Student: What is the target, and how does the starting design sit on it?

Target, a Kaistella protein containing a CdiA C-terminal tRNA nuclease domain: MNLEFEDVYHHNFSLTPEKFLIIDSQKQMNAVYEAIRKNYGGQRSPPIPHVNDDESYVIFKPLLKNSNDVNIKRVYLQNNILMIDVEDFDNPQIAKTIRTAPNVLIKILKKISPQKIDIKYPKQ

Starting design, a 76-residue minibinder: MSRRERDLAYNIALAIWEAYVEKGIPLTEETFEEYVRILKEKGFPEELARKVLRVLIELEKEYGGDYHKKFWDRIE

The predicted pose of the binder on its target:
């Protein structure tokens, strides 16, 4: 089942120690960003997204294969697994020498409770 | 505030944070109009940009740092 989603931001730093994280409350989102702020020694954190009651946010960490960034092609549920198809994207806003895998934050316009996330890299 | 306006306010706050981190522009009363110019150049609506900036500067004064968790209570 295809899900409506929005690509919120690609952070160049770790948002979570986990491989992925599903966030479905403002309290949980605030806690994620507070932990980040403490790790940066009290420097200014990025803005905290608003979490609506009918949404879920997902943080995931796609691999960079031949590019400096990724695009999200689609997001869908299959057998209670959240499937995320990504493709290579050469982002002109990112220096070519930066090869840090992004922490991608997406908003899914539905509450979800998948067992796990699986990132796919289909050929284009 | 509608969902669309909240999403836009978040993107404005992101742009402010990027300018702060990338260009080193402090977030103060003295730099307010410089941030407004940057946000207008990015195509954001001026009224909402000024509102978001005001809230962020006030939170900076009140909490001595980056207290974005109070942003949503304040802007709504």

Tutor: Every structure here, and every gain, loss or tie, is a computed estimate rather than a measurement. The binder's first helix lays Y10, A13, L14 and W17 along the target's R44 to H50 loop and the neighbouring strand residues V8 and Y9. Its fourth helix brings H68 and W72 to the same loop. Salt bridges join binder R3 to target D54 and E55, binder D7 to K107, binder E60 to R44, and binder K69 to E34.

Student: What does the binder swap Y10->V do?

Tutor: It ranks far lower. Y10 lies against the target's V8, P47, I48 and P49, whereas the valine variant has no reliable pose. Valine is probably too short to span that nonpolar patch.

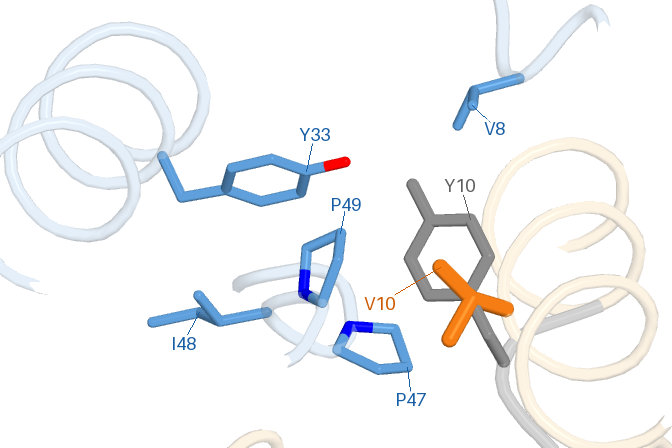
Y10->V beside target V8 and P47 to P49, with the old side chain gray, the new one orange and target residues blue. The close-ups each come from a single predicted structure, whose polar contacts are dashed; a bond that most other predictions lack is treated as absent in the text.

Student: How about E18->F with H68->Y?

Tutor: The pair is predicted to weaken binding. In the first helix, F18 still touches target Y9 but cannot make glutamate's hydrogen bond to it. In the fourth, Y68 trades target I48 for S45, P46 and P47. Either swap could be responsible.

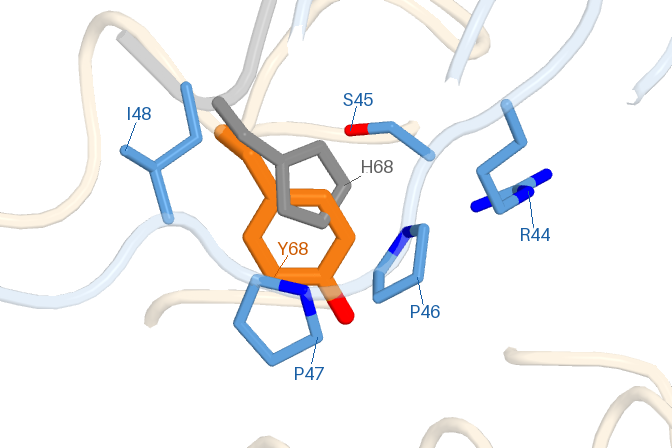
H68->Y beside the target's R44 to I48 loop.

Student: And D7->E, A13->V and E60->Y together?

Tutor: The modelled interaction gets much weaker, with no trustworthy pose. Valine may crowd target P47, where alanine fits, and tyrosine cannot replace the salt bridge from the third helix to target R44. E7 keeps the charge that pairs with target K107 but reaches farther. Their effects cannot be separated.

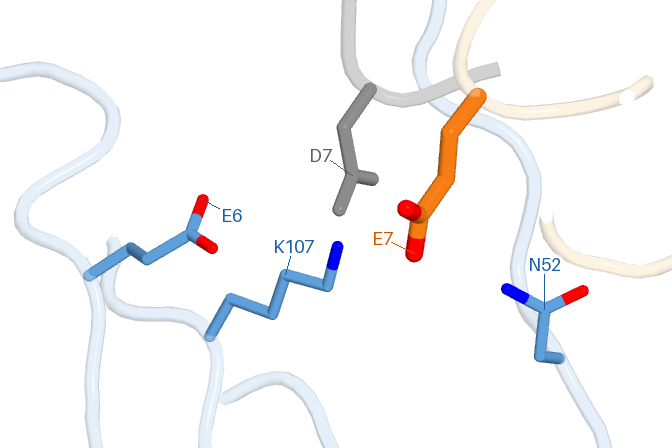
D7->E with target E6, N52 and K107.

Student: What about R3->Q, A13->S and E18->M?

Tutor: That variant ranks lower. Q3 touches target N52 and hydrogen-bonds to E55, but gives up arginine's salt bridges to D54 and E55. M18 leaves target Y9, while S13 stays against P47. The lost charge pairing is one plausible cause.

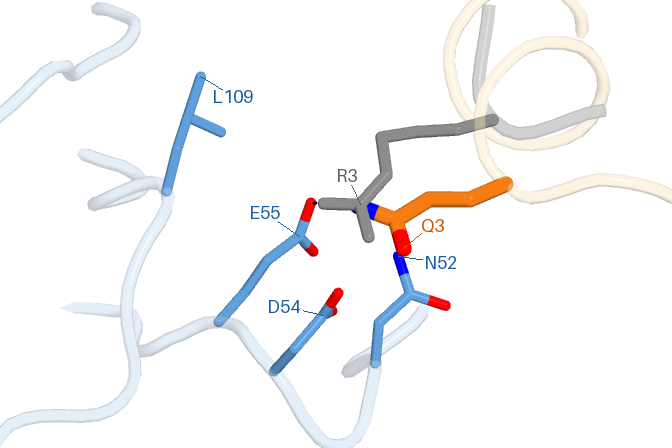
R3->Q near target N52, D54 and E55.

Student: What happens with W17->M and Y20->W?

Tutor: They are predicted to impair binding severely, and the pose becomes uncertain. W17 spreads across target Y9 and R44 to P47, with Y20 against R44. Methionine probably cannot replace that broad ring, though the bulkier W20 may also interfere.

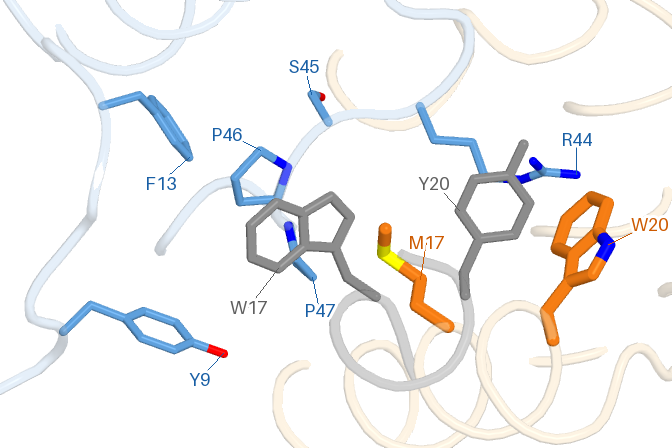
W17->M and Y20->W with target Y9 and R44 to P47.

Student: And H68->Q alone?

Tutor: It is predicted to strengthen binding, giving a new best design so far. Histidine touches only target I48. Glutamine lies along S45 to I48 and hydrogen-bonds to the S45 backbone, while binder D66 meets target R37. A flexible amide seems suited to a loop with exposed backbone.

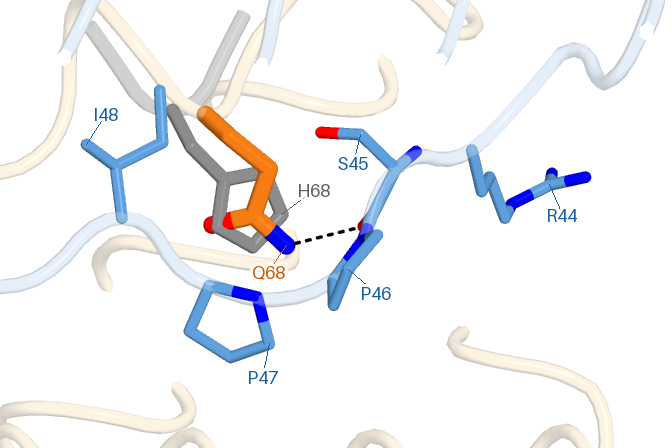
H68->Q beside target R44 to I48.

Student: From there, what do Q68->H and K69->Y give?

Tutor: The variant ranks lower, so Q68 stays. Histidine keeps the bond to the target's S45 backbone here, with less packing against that residue. Y69 rests on target N30, which lysine only grazes. These contacts do not clearly explain the drop.

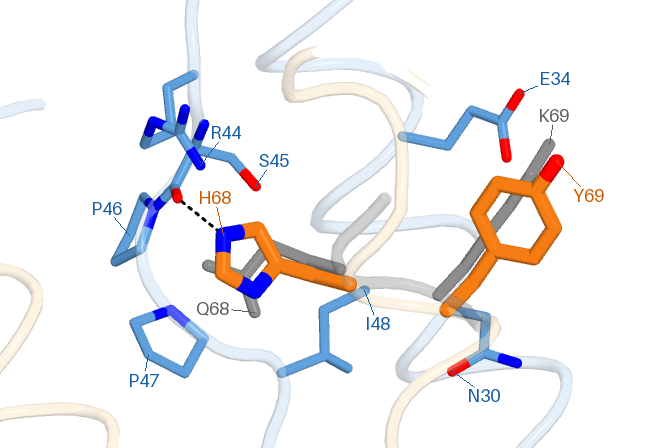
Q68->H and K69->Y with target N30, E34 and R44 to I48.

Student: How do N11->Y, A13->S and K69->F fare?

Tutor: The modelled interaction gets stronger, and all three enter the best design so far. N11, in the first helix, has no lasting contact, but tyrosine reaches target E6 and V8 and hydrogen-bonds to E6. F69 settles against target E34, and S13 keeps P47. The new rings plausibly add buried surface, though the credit belongs to the set.

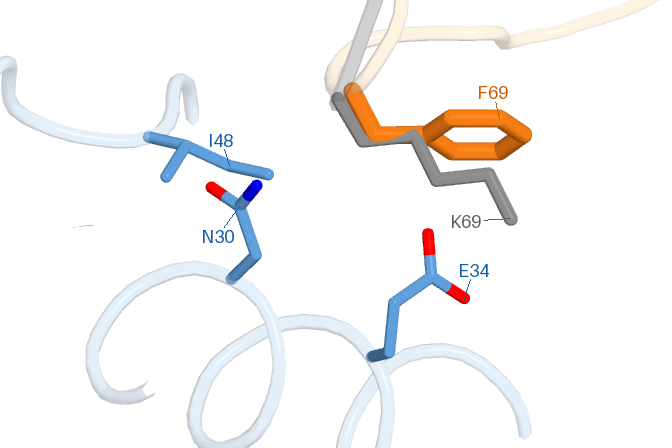
K69->F near target N30, E34 and I48.

Student: What about Y11->S with Q68->W?

Tutor: It ranks much lower. Serine loses target E6 and V8, and binder F69 slips off E34. W68 retains glutamine's loop contacts, including the backbone bond. That points toward the loss of Y11, although tryptophan's bulk could contribute.

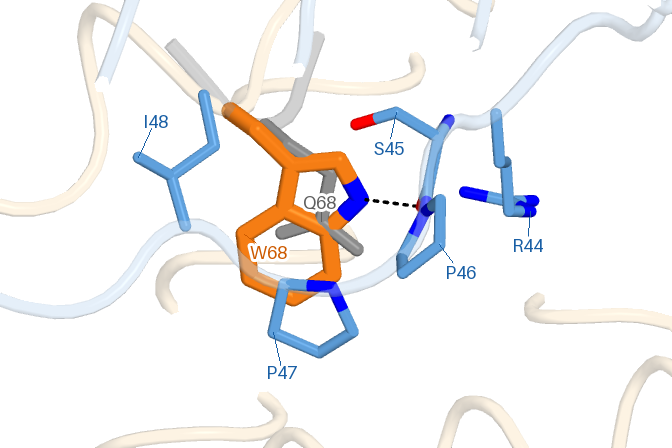
Q68->W beside target R44 to I48.

Student: And Y11->N, Q68->H and F69->K?

Tutor: Restoring those starting residues is predicted to impair binding. N11 loses target E6 and V8, and H68 withdraws to I48 alone. K69 regains its salt bridge with target E34, which apparently cannot compensate.

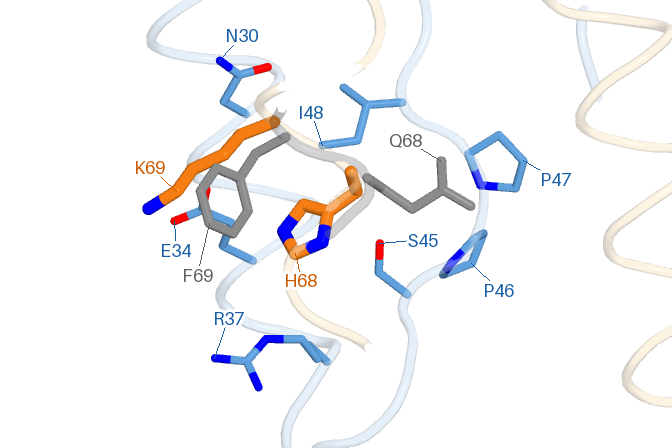
Q68->H and F69->K with target N30, E34, R37 and S45 to I48.

Student: What do D7->S and L14->K do?

Tutor: Together they rank higher, and both join the best design so far. S7 gives up the salt bridge to target K107. K14 loses leucine's contact with P47 but still lies along target Y9, and its amine hydrogen-bonds to the V8 backbone. Binder W17 takes over from E18 in bonding to Y9. Lysine may suit this strand by offering both a nonpolar stem and a polar tip.

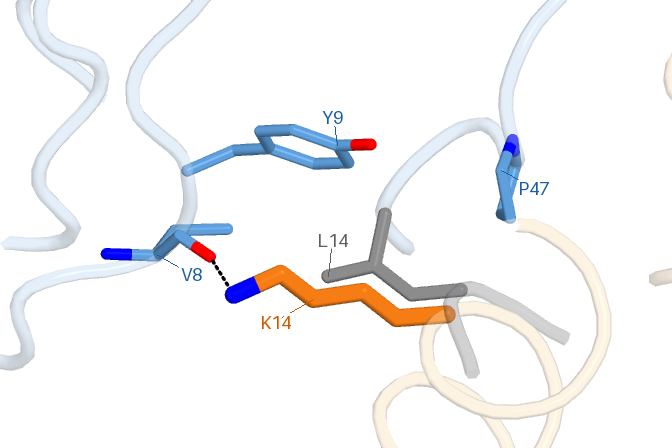
L14->K with target V8, Y9 and P47.

Student: What about Y20->F?

Tutor: The ranking is about the same, and Y20 stays. Phenylalanine keeps the packing against target R44 without tyrosine's hydrogen bond to it, suggesting that this hydroxyl adds little.

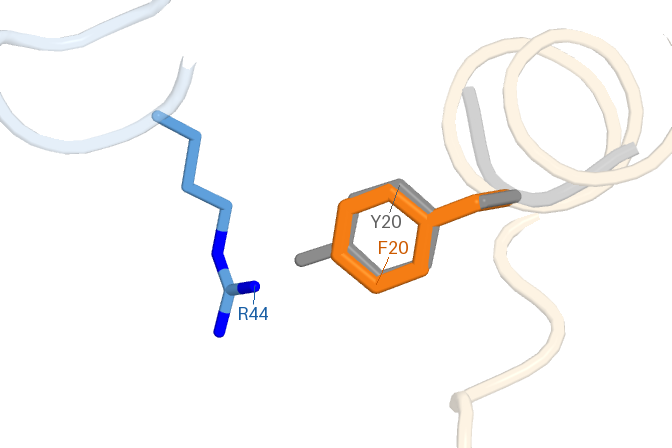
Y20->F beside target R44.

Student: And R6->M with Y11->F?

Tutor: They are predicted to weaken binding greatly. M6 touches target H50 as arginine does, but F11 cannot hydrogen-bond to target E6 and only brushes the strand. Binder F69 also loses target Y33, E34 and R37. The Y11 hydroxyl may matter, though the swap at position 6 prevents a clean test.

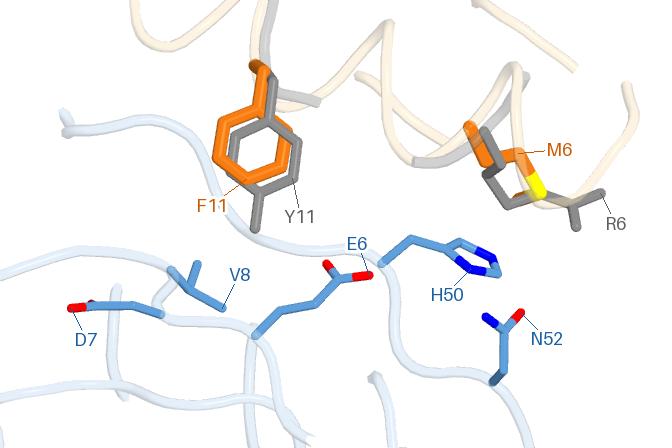
Y11->F and R6->M with target E6 to V8, H50 and N52.

Student: How does K14->A fare?

Tutor: The modelled interaction gets far weaker. Alanine loses the target's V8 backbone and Y9, hardly reaching P47, and binder W17 loses Y9 too. This lone swap suggests that K14 both holds the strand and supports its neighbour.

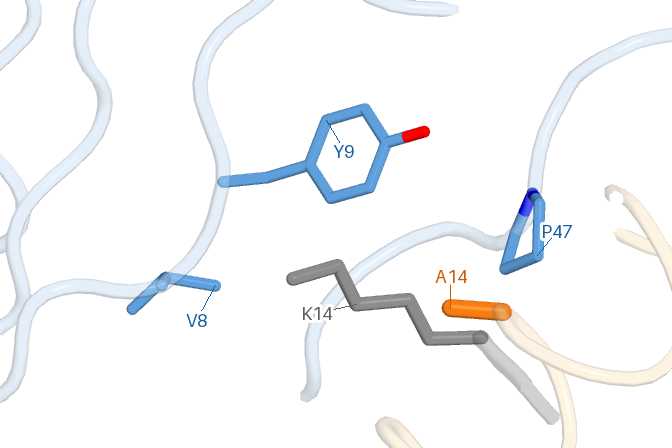
K14->A with target V8, Y9 and P47.

Student: What about F69->Y?

Tutor: It ranks lower. In the best design so far, F69 nestles among target Y33, E34, R37, S45 and I48. Tyrosine touches only N30 and E34, and binder Y20 loses its bond to R44. The added hydroxyl seems to make the ring sit differently.

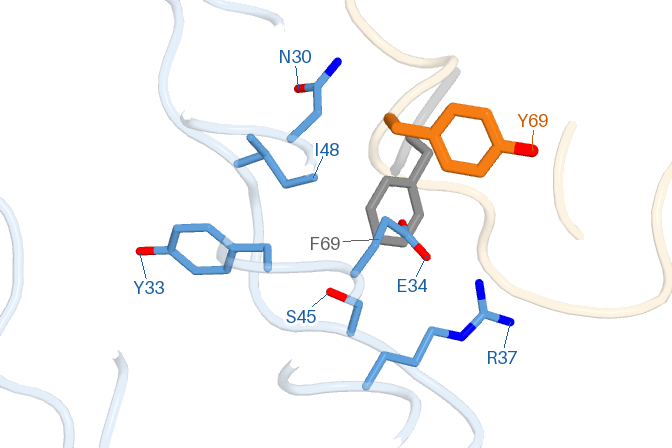
F69->Y among target N30, Y33, E34, R37, S45 and I48.

Student: And Y11->I together with F69->Y?

Tutor: This variant ranks far lower. Y69 now touches target N30, E34, R37 and I48 and hydrogen-bonds to R37, yet still misses Y33 and S45. I11 loses the bond to target E6, and binder W17 leaves Y9. Since the drop exceeds that of F69->Y alone, losing Y11 probably adds to it.

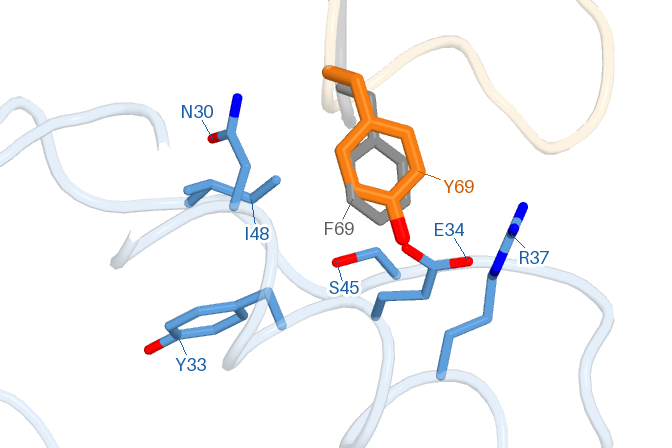
F69->Y, in the variant with Y11->I, among target N30, Y33, E34, R37, S45 and I48.

Student: What do R6->Q and Y11->H give?

Tutor: The pair is predicted to impair binding sharply. Q6 keeps target H50 and adds a hydrogen bond to N52. H11 merely skims target V8, perhaps being too short to bond to E6. Binder Q68 and F69 also lose target S45 and Y33, respectively, and neither swap is isolated.

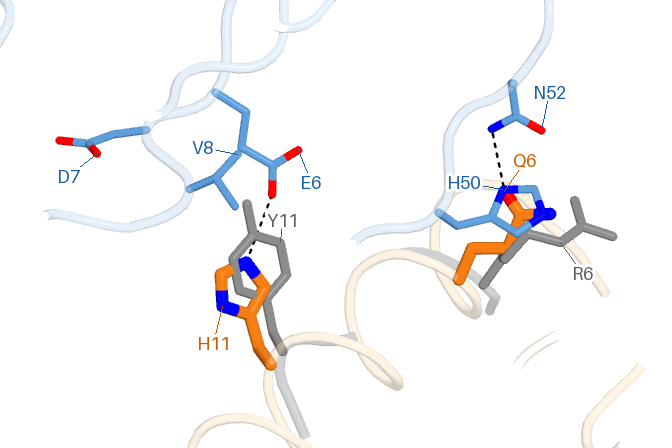
R6->Q and Y11->H with target E6 to V8, H50 and N52.

Student: And Q68->L?

Tutor: The modelled interaction gets much weaker. Glutamine covers target S45 to I48, though without its backbone bond in the best design so far. Leucine touches only I48, while binder K14, Y20 and F69 lose contacts with target V8, R44 and R37, respectively. A branched, nonpolar side chain apparently fits this loop poorly.

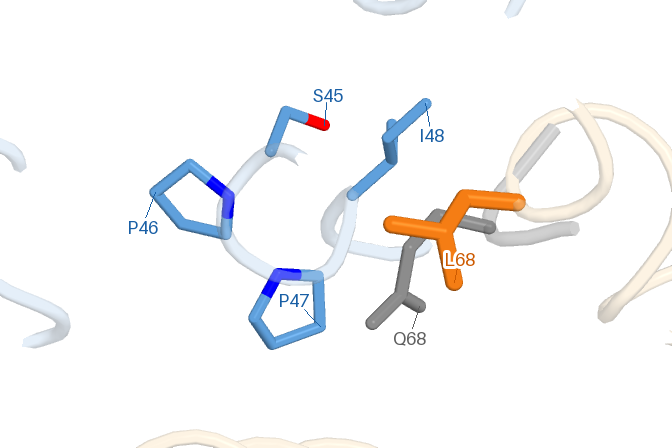
Q68->L beside target S45 to I48.

Student: Which design comes out best overall?

Tutor: The one carrying D7->S, N11->Y, A13->S, L14->K, H68->Q and K69->F. It ranks far higher than the start, with a confidently predicted interface.

Final design: MSRRERSLAYYISKAIWEAYVEKGIPLTEETFEEYVRILKEKGFPEELARKVLRVLIELEKEYGGDYQFKFWDRIE

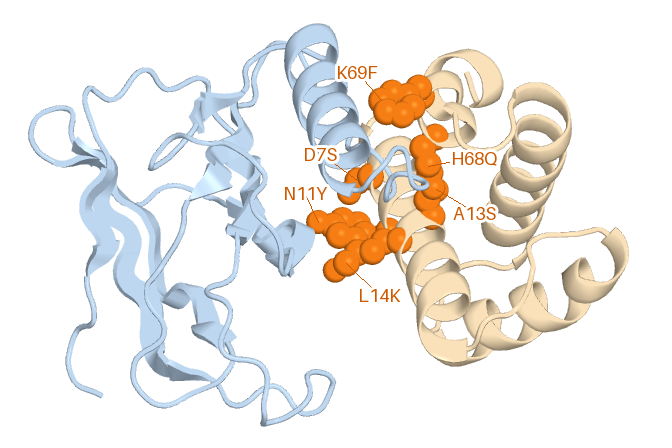
The final complex, with the target pale blue, the binder pale orange and the side chains that differ from the start as orange spheres.

Student: So what does this target want from a binder?

Tutor: The predictions favor broad coverage of its R44 to H50 loop, with aromatic rings at binder positions 10 and 17 and glutamine at 68. W72 also sits there but is never varied. Position 13 stays small, and position 20 accepts tyrosine or phenylalanine.

Along the target's strand, they favor long side chains with hydrogen-bonding tips: binder Y11 for E6, and K14 for the V8 backbone and Y9. Against the target's helix, phenylalanine at 69 is preferred to tyrosine. Binder R3 and E60 keep their salt bridges, though neither is tested alone, and the bridge to target K107 appears dispensable.

The clearest things to avoid are valine at 10, alanine at 14 and leucine at 68, each predicted to weaken binding greatly by itself. Replacing Y11 also looks risky, since every variant that does so ranks lower, although always alongside other swaps.